The target was a peptidoglycan binding-like domain-containing protein from Micromonosporaceae.

Target sequence: MFRRLLRLGLTALLTVTTVGGAVAISSPAQAALPHCNGAGVYTSTWSGARGATAWIPAYVSSTINFNCLLIRGDHSSGVGELQRTLTGIYSRYLGPNGVDNDFGGYTQSALRSVQADIGISADGEYGPQTRDNLCWRWTGSDNSCIWLNNNH

Starting minibinder sequence: SLTPEQQKIAADYERLRELRKTDPAKARHDLKYLALAVENMVELAEARGDEADARVYRGQVEAIRELLAQ

Modelled complex:
Amino acid sequence: MFRRLLRLGLTALLTVTTVGGAVAISSPAQAALPHCNGAGVYTSTWSGARGATAWIPAYVSSTINFNCLLIRGDHSSGVGELQRTLTGIYSRYLGPNGVDNDFGGYTQSALRSVQADIGISADGEYGPQTRDNLCWRWTGSDNSCIWLNNNH
Amino acid sequence: SLTPEQQKIAADYERLRELRKTDPAKARHDLKYLALAVENMVELAEARGDEADARVYRGQVEAIRELLAQ
């Protein structure tokens, strides 16, 4: 029995699995994604990547969750990995301190600029849409990038 | 007075102005993106209704554009 008030009071992930491989999708409130607190290794499913890997922002707890947010004011190695892609792949200037793990005004402006160039919502905030549409610095070379999947 | 972010932009402008003497290609590249960054900061300040910040950032953009025009 679904009630509209369930969305206001609950941000819990609820997975209901049914026989036959159907997975009940846990639906947190869309504004309730955690902030990325670190980074993790993502193995690409992009048809052009052939299983290549990239370090990307993650919320790291007992598991690694790539569905996370970075905004101005955030500080983590996840910010650093975003910064490495913004400057190394997209040639954005991040200010005199470069990759500093600090999501400041330089990083916000660089991200917004890249978002505009690649044709997504240019709000200067990192989330799953930006994650899927960035070409990420490949672990095998600082000069090459990979998409994480085919949804770019 | 300038905010910490505005002070950082001012110091970066002076550093890049001096860099033109020894590495003009890099200075021009970095000045173009500094201008873009400060232009975005103007838009964000205007969107939140912060006219004091917006006025400072507009002045900083104009200074950077003048330098790039040289």
């Amino acid at each position: 029995m679904f009630r509209r008030l369930l969305r206001l009071g609950l941000t819990a992930l609820l997975t209901v699995t049914t026989v036959g491989g159907a997975v009940a999708i846990s639906s947190p409130a869309q504004a309730a994604l955690p902030h990325c607190n670190g980074a993790g290794v993502y193995t690409s499913t992009w048809s052009g990547a052939r299983g290549a890997t990239a370090w990307i922002p993650a919320y790291v707890s007992s598991t690694i969750n790539f569905n996370c947010l970075l905004i101005r004011g955030d500080h983590s190695s996840g910010v650093g990995e975003l910064q490495r892609t913004l400057t190394g792949i997209y040639s954005r200037y991040l200010g005199p301190n470069g990759v500093d793990n600090d999501f400041g005004g330089y990083t916000q402006s660089a991200l917004r600029s890249v978002q505009a160039d690649i044709g997504i919502s240019a709000d200067g905030e990192y989330g799953p849409q930006t994650r899927d549409n960035l070409c990420w610095r490949w672990t095998g070379s600082d000069n090459s990038c990979i998409w994480l999947n085919n949804n770019h | 007075s300038l905010t910490p972010e505005q002070q950082k932009i001012a110091a970066d402008y002076e550093r890049l102005r001096e860099l033109r003497k020894t590495d003009p290609a890099k200075a021009r590249h970095d000045l173009k993106y500094l201008a873009l960054a400060v232009e975005n900061m103007v838009e964000l300040a205007e969107a939140r209704g912060d006219e004091a910040d917006a006025r400072v950032y507009r002045g900083q953009v104009e200074a950077i554009r003048e330098l790039l025009a040289q």

No binding was measured; all structures and outcomes described here were computed predictions.

Introducing D12N, K21Q, D30Q and N40D into the binder greatly decreased its predicted affinity. In the starting design, the binder's Asp12, on helix 1, hydrogen-bonded to the target's Tyr93 and Tyr106 and lay against Tyr93 and Pro96. On helix 2, Asp30 rested on target Tyr93 and Asn40 on target Ser109, while Lys21 of helix 1 had no steady partner. The mutant could not be placed reliably, and no single mutation could be blamed. The starting design remained the incumbent, the best design so far.

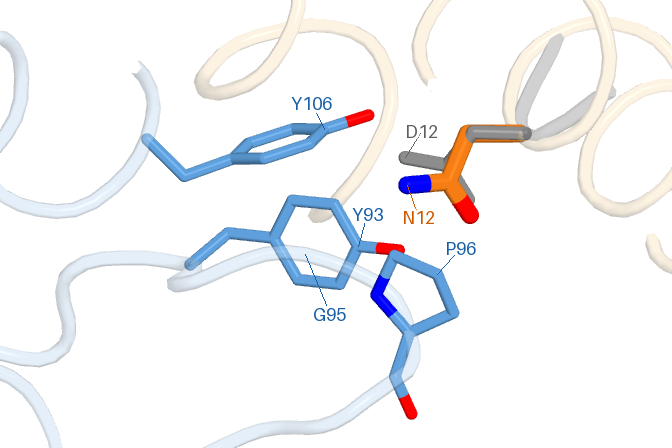
D12N overlaid on the incumbent's pose, with the old side chain gray, the new one orange, and target Tyr93, Gly95, Pro96 and Tyr106 blue. The close-ups each come from a single predicted structure, whose polar contacts are dashed; the text goes by what most predictions agree on, which may be fewer bonds.

The L34F mutant was set against the incumbent, and its modelled binding was about the same. Leu34, on binder helix 2, packed against target Tyr106, and the larger phenylalanine reached Tyr93 as well. The added aromatic contact brought no evident advantage, and the mutation was not kept.

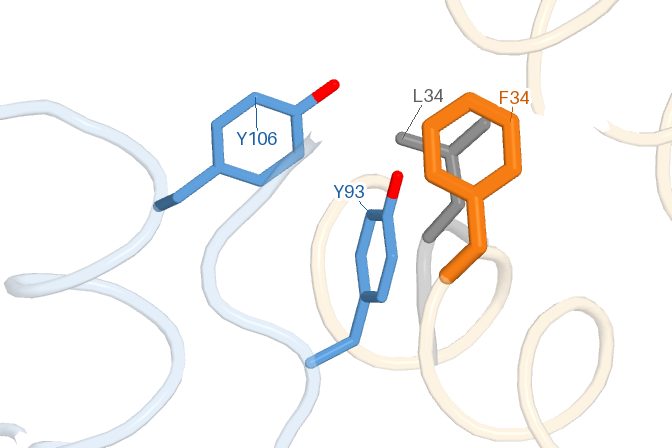
L34F beside target Tyr93 and Tyr106.

When K8P, D30S, N40F and E43K were applied to the binder, predicted binding fell steeply. The original residues had contacted the target's Tyr106, Tyr93, Ser109 and Arg112, respectively, and the mutant had no dependable pose. Proline may have disturbed helix 1, and lysine put a positive charge where Glu43 had formed a salt bridge with target Arg112, but these effects were not separated.

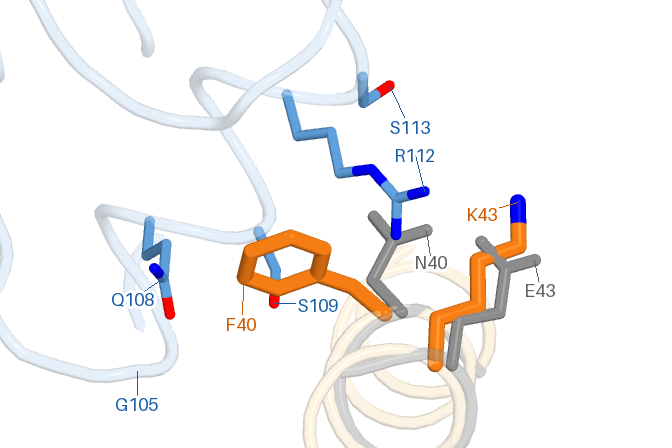
N40F and E43K overlaid on the incumbent's pose, with target Gly105, Gln108, Ser109, Arg112 and Ser113.

A35L was expected to leave the strength of the complex essentially unchanged. Neither alanine nor leucine at this helix 2 position made lasting contact with the target, so the extra hydrophobic bulk apparently added nothing to the interface. The incumbent was retained.

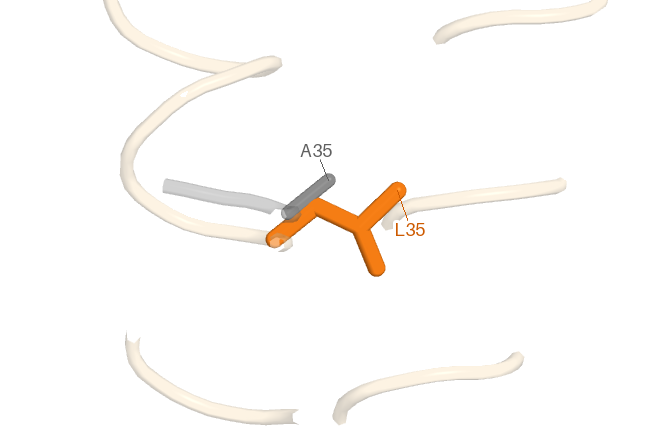
A35L, with no target residue near enough to be drawn.

Introducing D12S, L34F, A37M and L44Y sharply lowered the computed affinity, leaving the binder's placement uncertain. L34F had been tolerated alone, which cast suspicion on the other mutations or the combination. Serine may have been too short to replace Asp12 at the target's tyrosines. Larger side chains may also have crowded helix 2, where Ala37 had made a backbone hydrogen bond to target Ser109 and Leu44 had leaned on target Gln108.

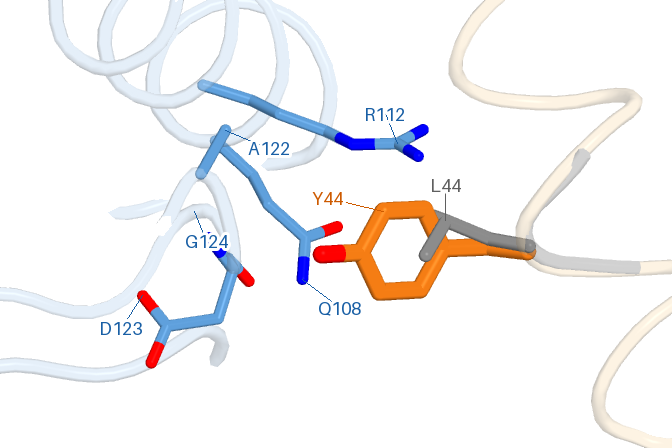
L44Y overlaid on the incumbent's pose, with target Gln108, Arg112, Ala122, Asp123 and Gly124.

Compared with the incumbent, the R15K mutant was inferior in predicted binding. Arg15, on binder helix 1, had hydrogen-bonded to target Tyr93, whereas the lysine version could not be positioned with confidence. Since both residues are positive, the reach and hydrogen-bonding geometry of arginine probably mattered beyond its charge.

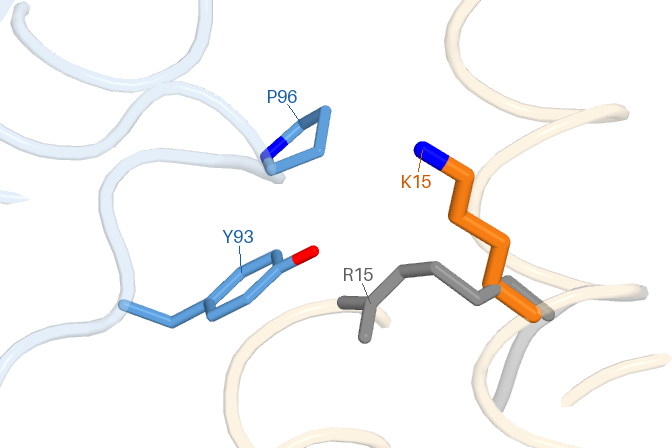
R15K with target Tyr93 and Pro96.

When M41E was applied to the binder, predicted binding rose greatly. Met41, on helix 2, had rested against target Gly105; glutamate instead formed a salt bridge with Arg72, in a target loop. The binder's Glu5 lost its own bridge to that arginine in the exchange, suggesting that position 41 was the better place from which to offer a negative charge. This mutant became the incumbent.

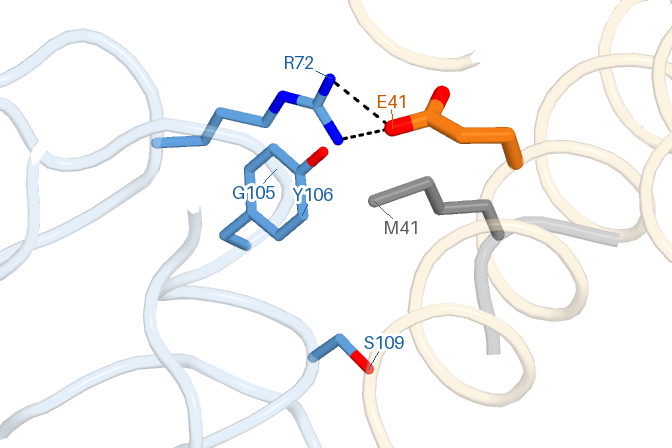
M41E with target Arg72, Gly105, Tyr106 and Ser109.

L16F was expected to weaken the complex severely. The incumbent's Leu16, on helix 1, packed against target Tyr93, and phenylalanine did likewise, so the contacts did not explain the loss. The rigid ring may simply have fitted the available space less well.

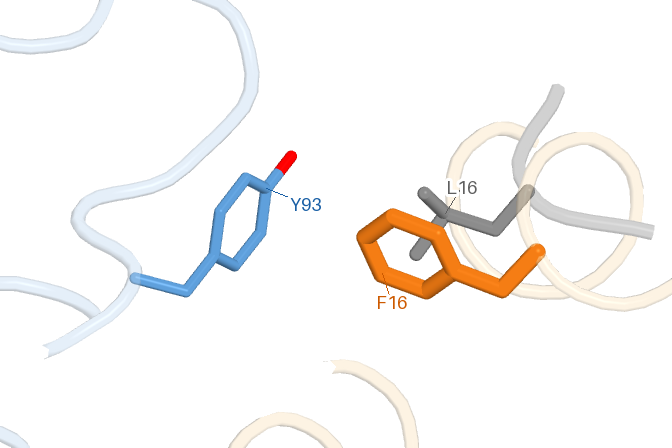
L16F beside target Tyr93.

Introducing R20A, L34F, A35L and D50N into the binder increased its predicted affinity. Phe34 again extended the packing from target Tyr106 to Tyr93, and the binder's His29 newly settled against target Ser91. Binder positions 20 (helix 1), 35 (helix 2) and 50 (a loop) had no steady target contact before or after. L34F and A35L had each been neutral in the starting design, and the gain could not be assigned to any one mutation. All four were carried forward in the new incumbent.

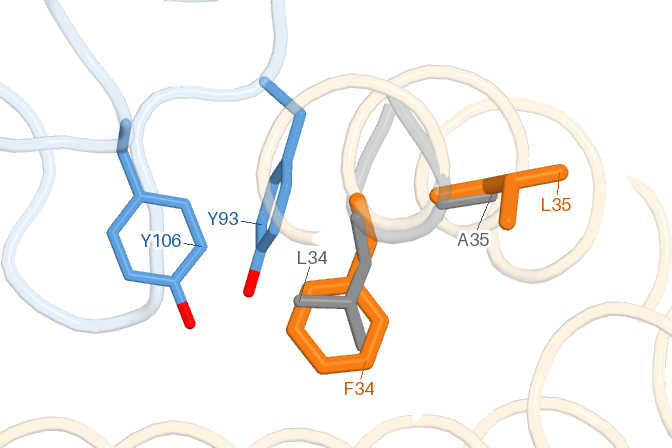
L34F and A35L with target Tyr93 and Tyr106.

The mutant carrying R15H, Y33S, N40D and E41A was set against this incumbent, and its modelled binding was far inferior. The binder's Arg15 had engaged target Tyr93 and Pro96, its Tyr33 had engaged Arg92 and Tyr93, and its Asn40 had hydrogen-bonded to Gln108 and Arg112. Alanine also removed the charge that paired with target Arg72. No trustworthy pose emerged, plausibly because polar contacts were disturbed all along the interface.

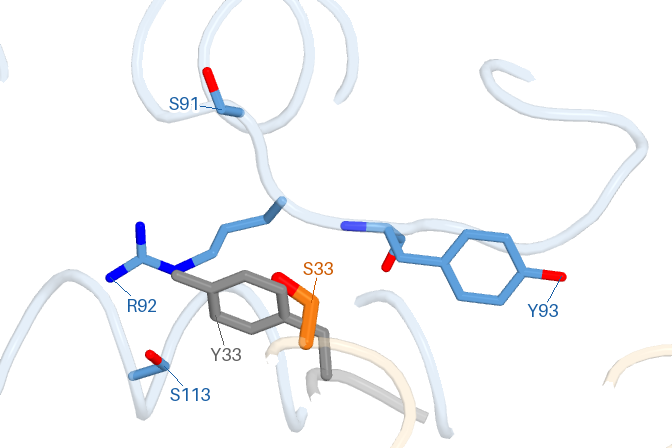
Y33S with target Ser91, Arg92, Tyr93 and Ser113.

With Y33Q applied to the binder, computed binding dropped sharply. Tyr33, on helix 2, had hydrogen-bonded to target Arg92 and packed against both Arg92 and Tyr93. Glutamine kept those packing partners but hydrogen-bonded instead to the target backbone at Ser91 and Tyr93. Elsewhere, binder Asp12 lost its packing against target Tyr93, as did binder His29 against target Ser91. A flexible amide seemed a poor substitute for a broad ring on this loop.

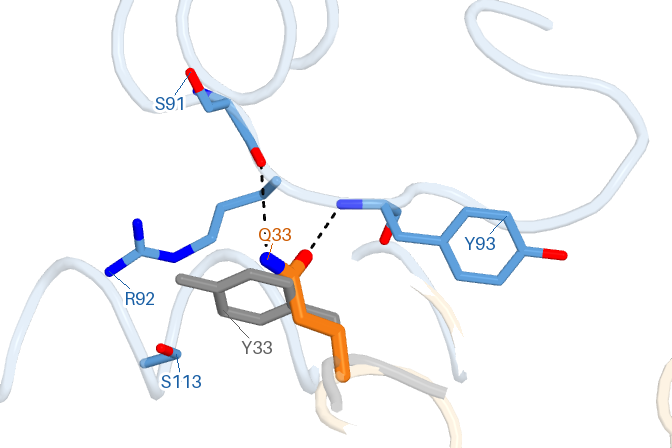
Y33Q with target Ser91, Arg92, Tyr93 and Ser113.

K8I was expected to leave the complex about as strong as before. Lys8, on binder helix 1, only grazed target Tyr106, and isoleucine did no more. So marginal a contact appeared indifferent to the exchange of a charged side chain for a hydrophobic one, and lysine was retained.

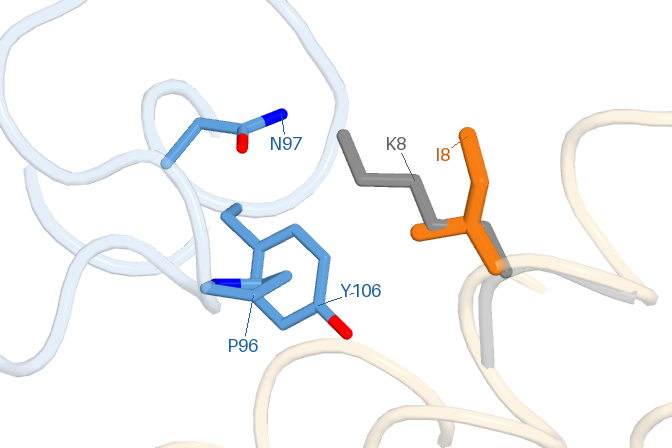
K8I with target Pro96, Asn97 and Tyr106.

Introducing D12E, Y33A, F34Y and L44I greatly reduced the predicted affinity, and the bound arrangement was unresolved. The binder's Leu44 had merely brushed target Arg72 and Gln108, whereas its Asp12, Tyr33 and Phe34 all met target Tyr93. Disruption around that tyrosine, including removal of the ring at binder position 33, was a likely cause, although individual contributions could not be distinguished.

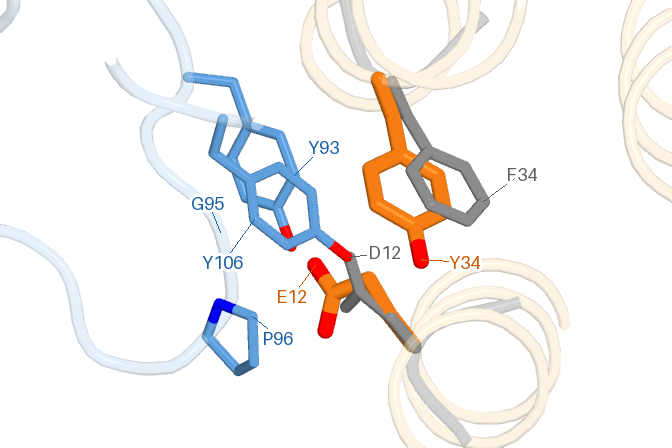
D12E and F34Y overlaid on the incumbent's pose, with target Tyr93, Gly95, Pro96 and Tyr106.

Set against the incumbent, the Y33H mutant was far poorer in predicted binding. Histidine still lay against target Arg92, but lacked tyrosine's hydrogen bond to it and the packing against target Tyr93. Together with Y33Q, this suggested that neither polarity nor a smaller aromatic ring sufficed, and that the position benefited from tyrosine's combination of surface and hydroxyl reach.

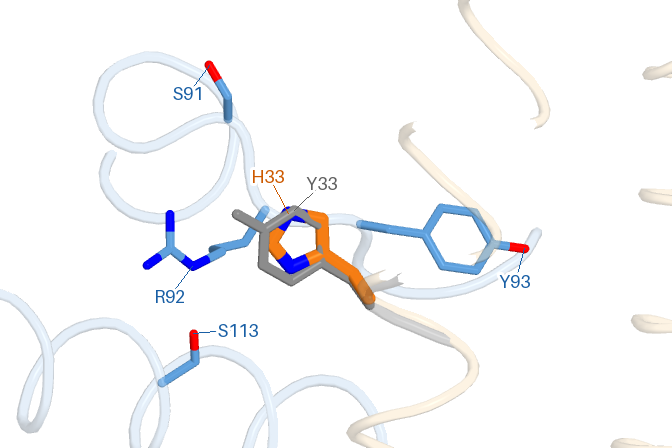
Y33H with target Ser91, Arg92, Tyr93 and Ser113.

When K8W, R15W, H29E and F34M were applied, modelled binding declined steeply, with no reliable placement of the binder. The mutations replaced Arg15, which hydrogen-bonded to target Tyr93, His29, which hydrogen-bonded to the backbone of target Ser91, and Phe34, which contacted target Tyr93 and Tyr106. Either those losses or the bulky tryptophans on helix 1 could have been responsible.

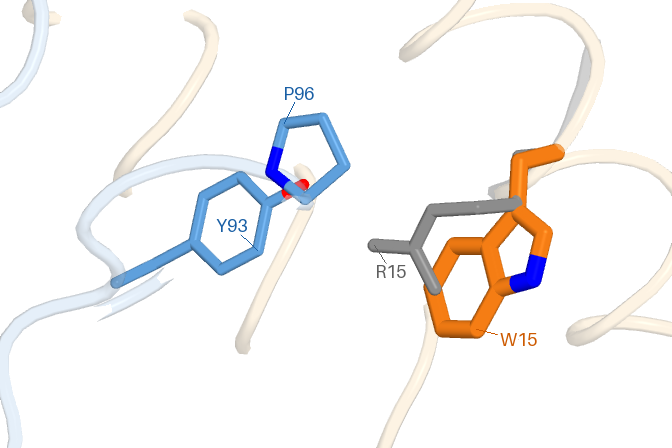
R15W overlaid on the incumbent's pose, with target Tyr93 and Pro96.

F34Y on its own was expected to weaken the complex. Like phenylalanine, the new ring packed against target Tyr93 and Tyr106, but the binder's Asp12 no longer packed against Tyr93. The added hydroxyl may have been awkward to accommodate among these rings, shifting their neighbours.

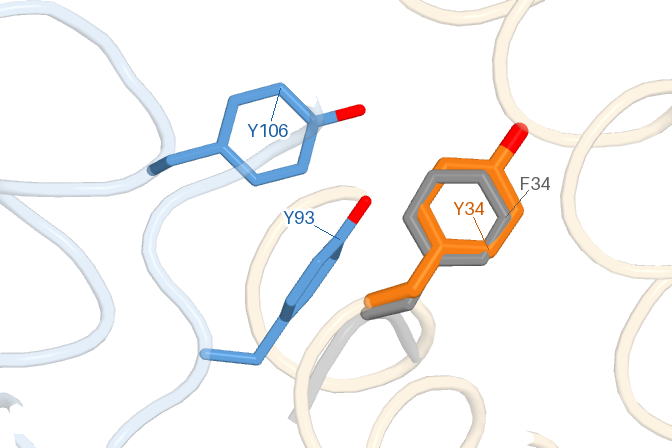
F34Y beside target Tyr93 and Tyr106.

Introducing D12E alone decreased the binder's predicted affinity. Glutamate preserved aspartate's hydrogen bond to target Tyr93 and its packing against Tyr93 and Pro96, but lost the hydrogen bond to Tyr106. Target Tyr93 also lost its hydrogen bond with binder Arg15 and its packing with binder Leu16. As the charge was unchanged, the extra methylene probably upset a closely fitted network.

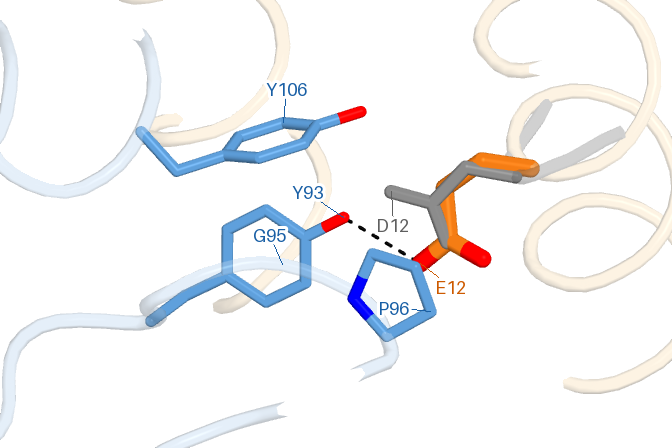
D12E with target Tyr93, Gly95, Pro96 and Tyr106.

The mutant combining K8R, I9E, D12P and D30P was compared with the incumbent, and its computed binding was far inferior. The binder's Lys8 and Ile9 had only skimmed target Tyr106, but its Asp12 and Asp30 both packed against target Tyr93. No convincing pose was obtained. Proline could not supply the hydrogen bonds of Asp12, and placing one in each helix may have distorted the fold itself.

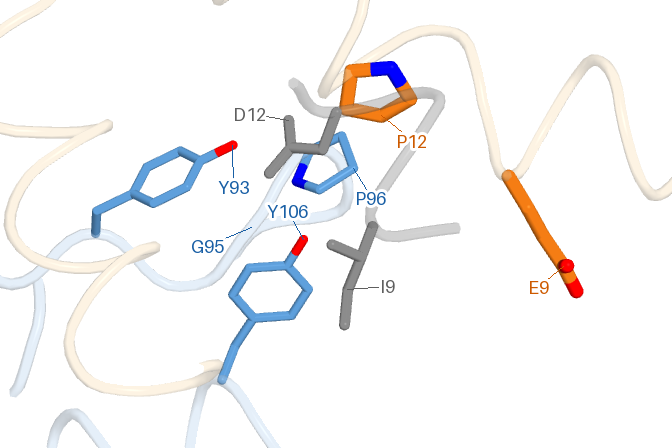
D12P and I9E overlaid on the incumbent's pose, with target Tyr93, Gly95, Pro96 and Tyr106.

The best design overall carried M41E together with R20A, L34F, A35L and D50N. It had a confidently modelled interface and was predicted to bind far better than the starting design.

Final sequence: SLTPEQQKIAADYERLRELAKTDPAKARHDLKYFLLAVENEVELAEARGNEADARVYRGQVEAIRELLAQ

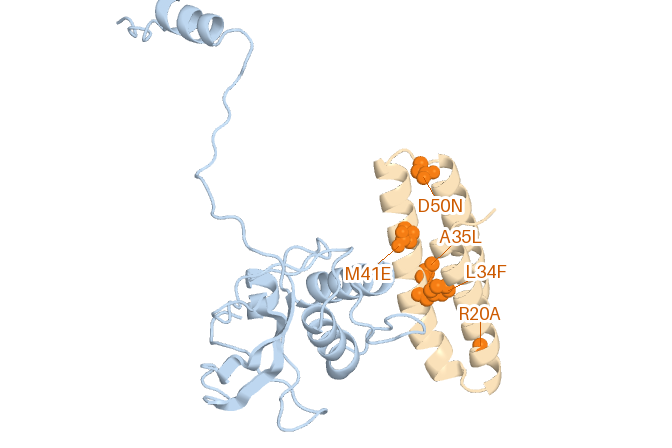
The whole final complex, with the target pale blue, the binder pale orange, and side chains that differ from the start as orange spheres.

Taken together, the predictions favored a binder that fitted closely around the target's Tyr93 and Tyr106 and offered an acidic partner to its Arg72. Glutamate at binder position 41 supplied that partner and was the only single mutation to improve predicted binding. On helix 1, the preferred residues were a short aspartate at 12, hydrogen-bonding to both tyrosines, arginine at 15 and leucine at 16. On helix 2, they were tyrosine at 33, against target Arg92 and Tyr93, and a nonpolar side chain at 34, where phenylalanine surpassed tyrosine but had only matched leucine in isolation. The binder's His29, Asp30, Leu36, Ala37, Asn40 and Glu43 completed the interface, the last pairing with target Arg112, although none was tested alone. Positions 8 and 35 each tolerated a hydrophobic replacement.

The predictions disfavored even conservative changes around target Tyr93: a longer acid at binder position 12, lysine at 15, phenylalanine at 16, glutamine or histidine at 33, and an added hydroxyl at 34. Prolines within the helices and charge reversal at 43 also appeared best avoided, though that evidence came only from combined mutations.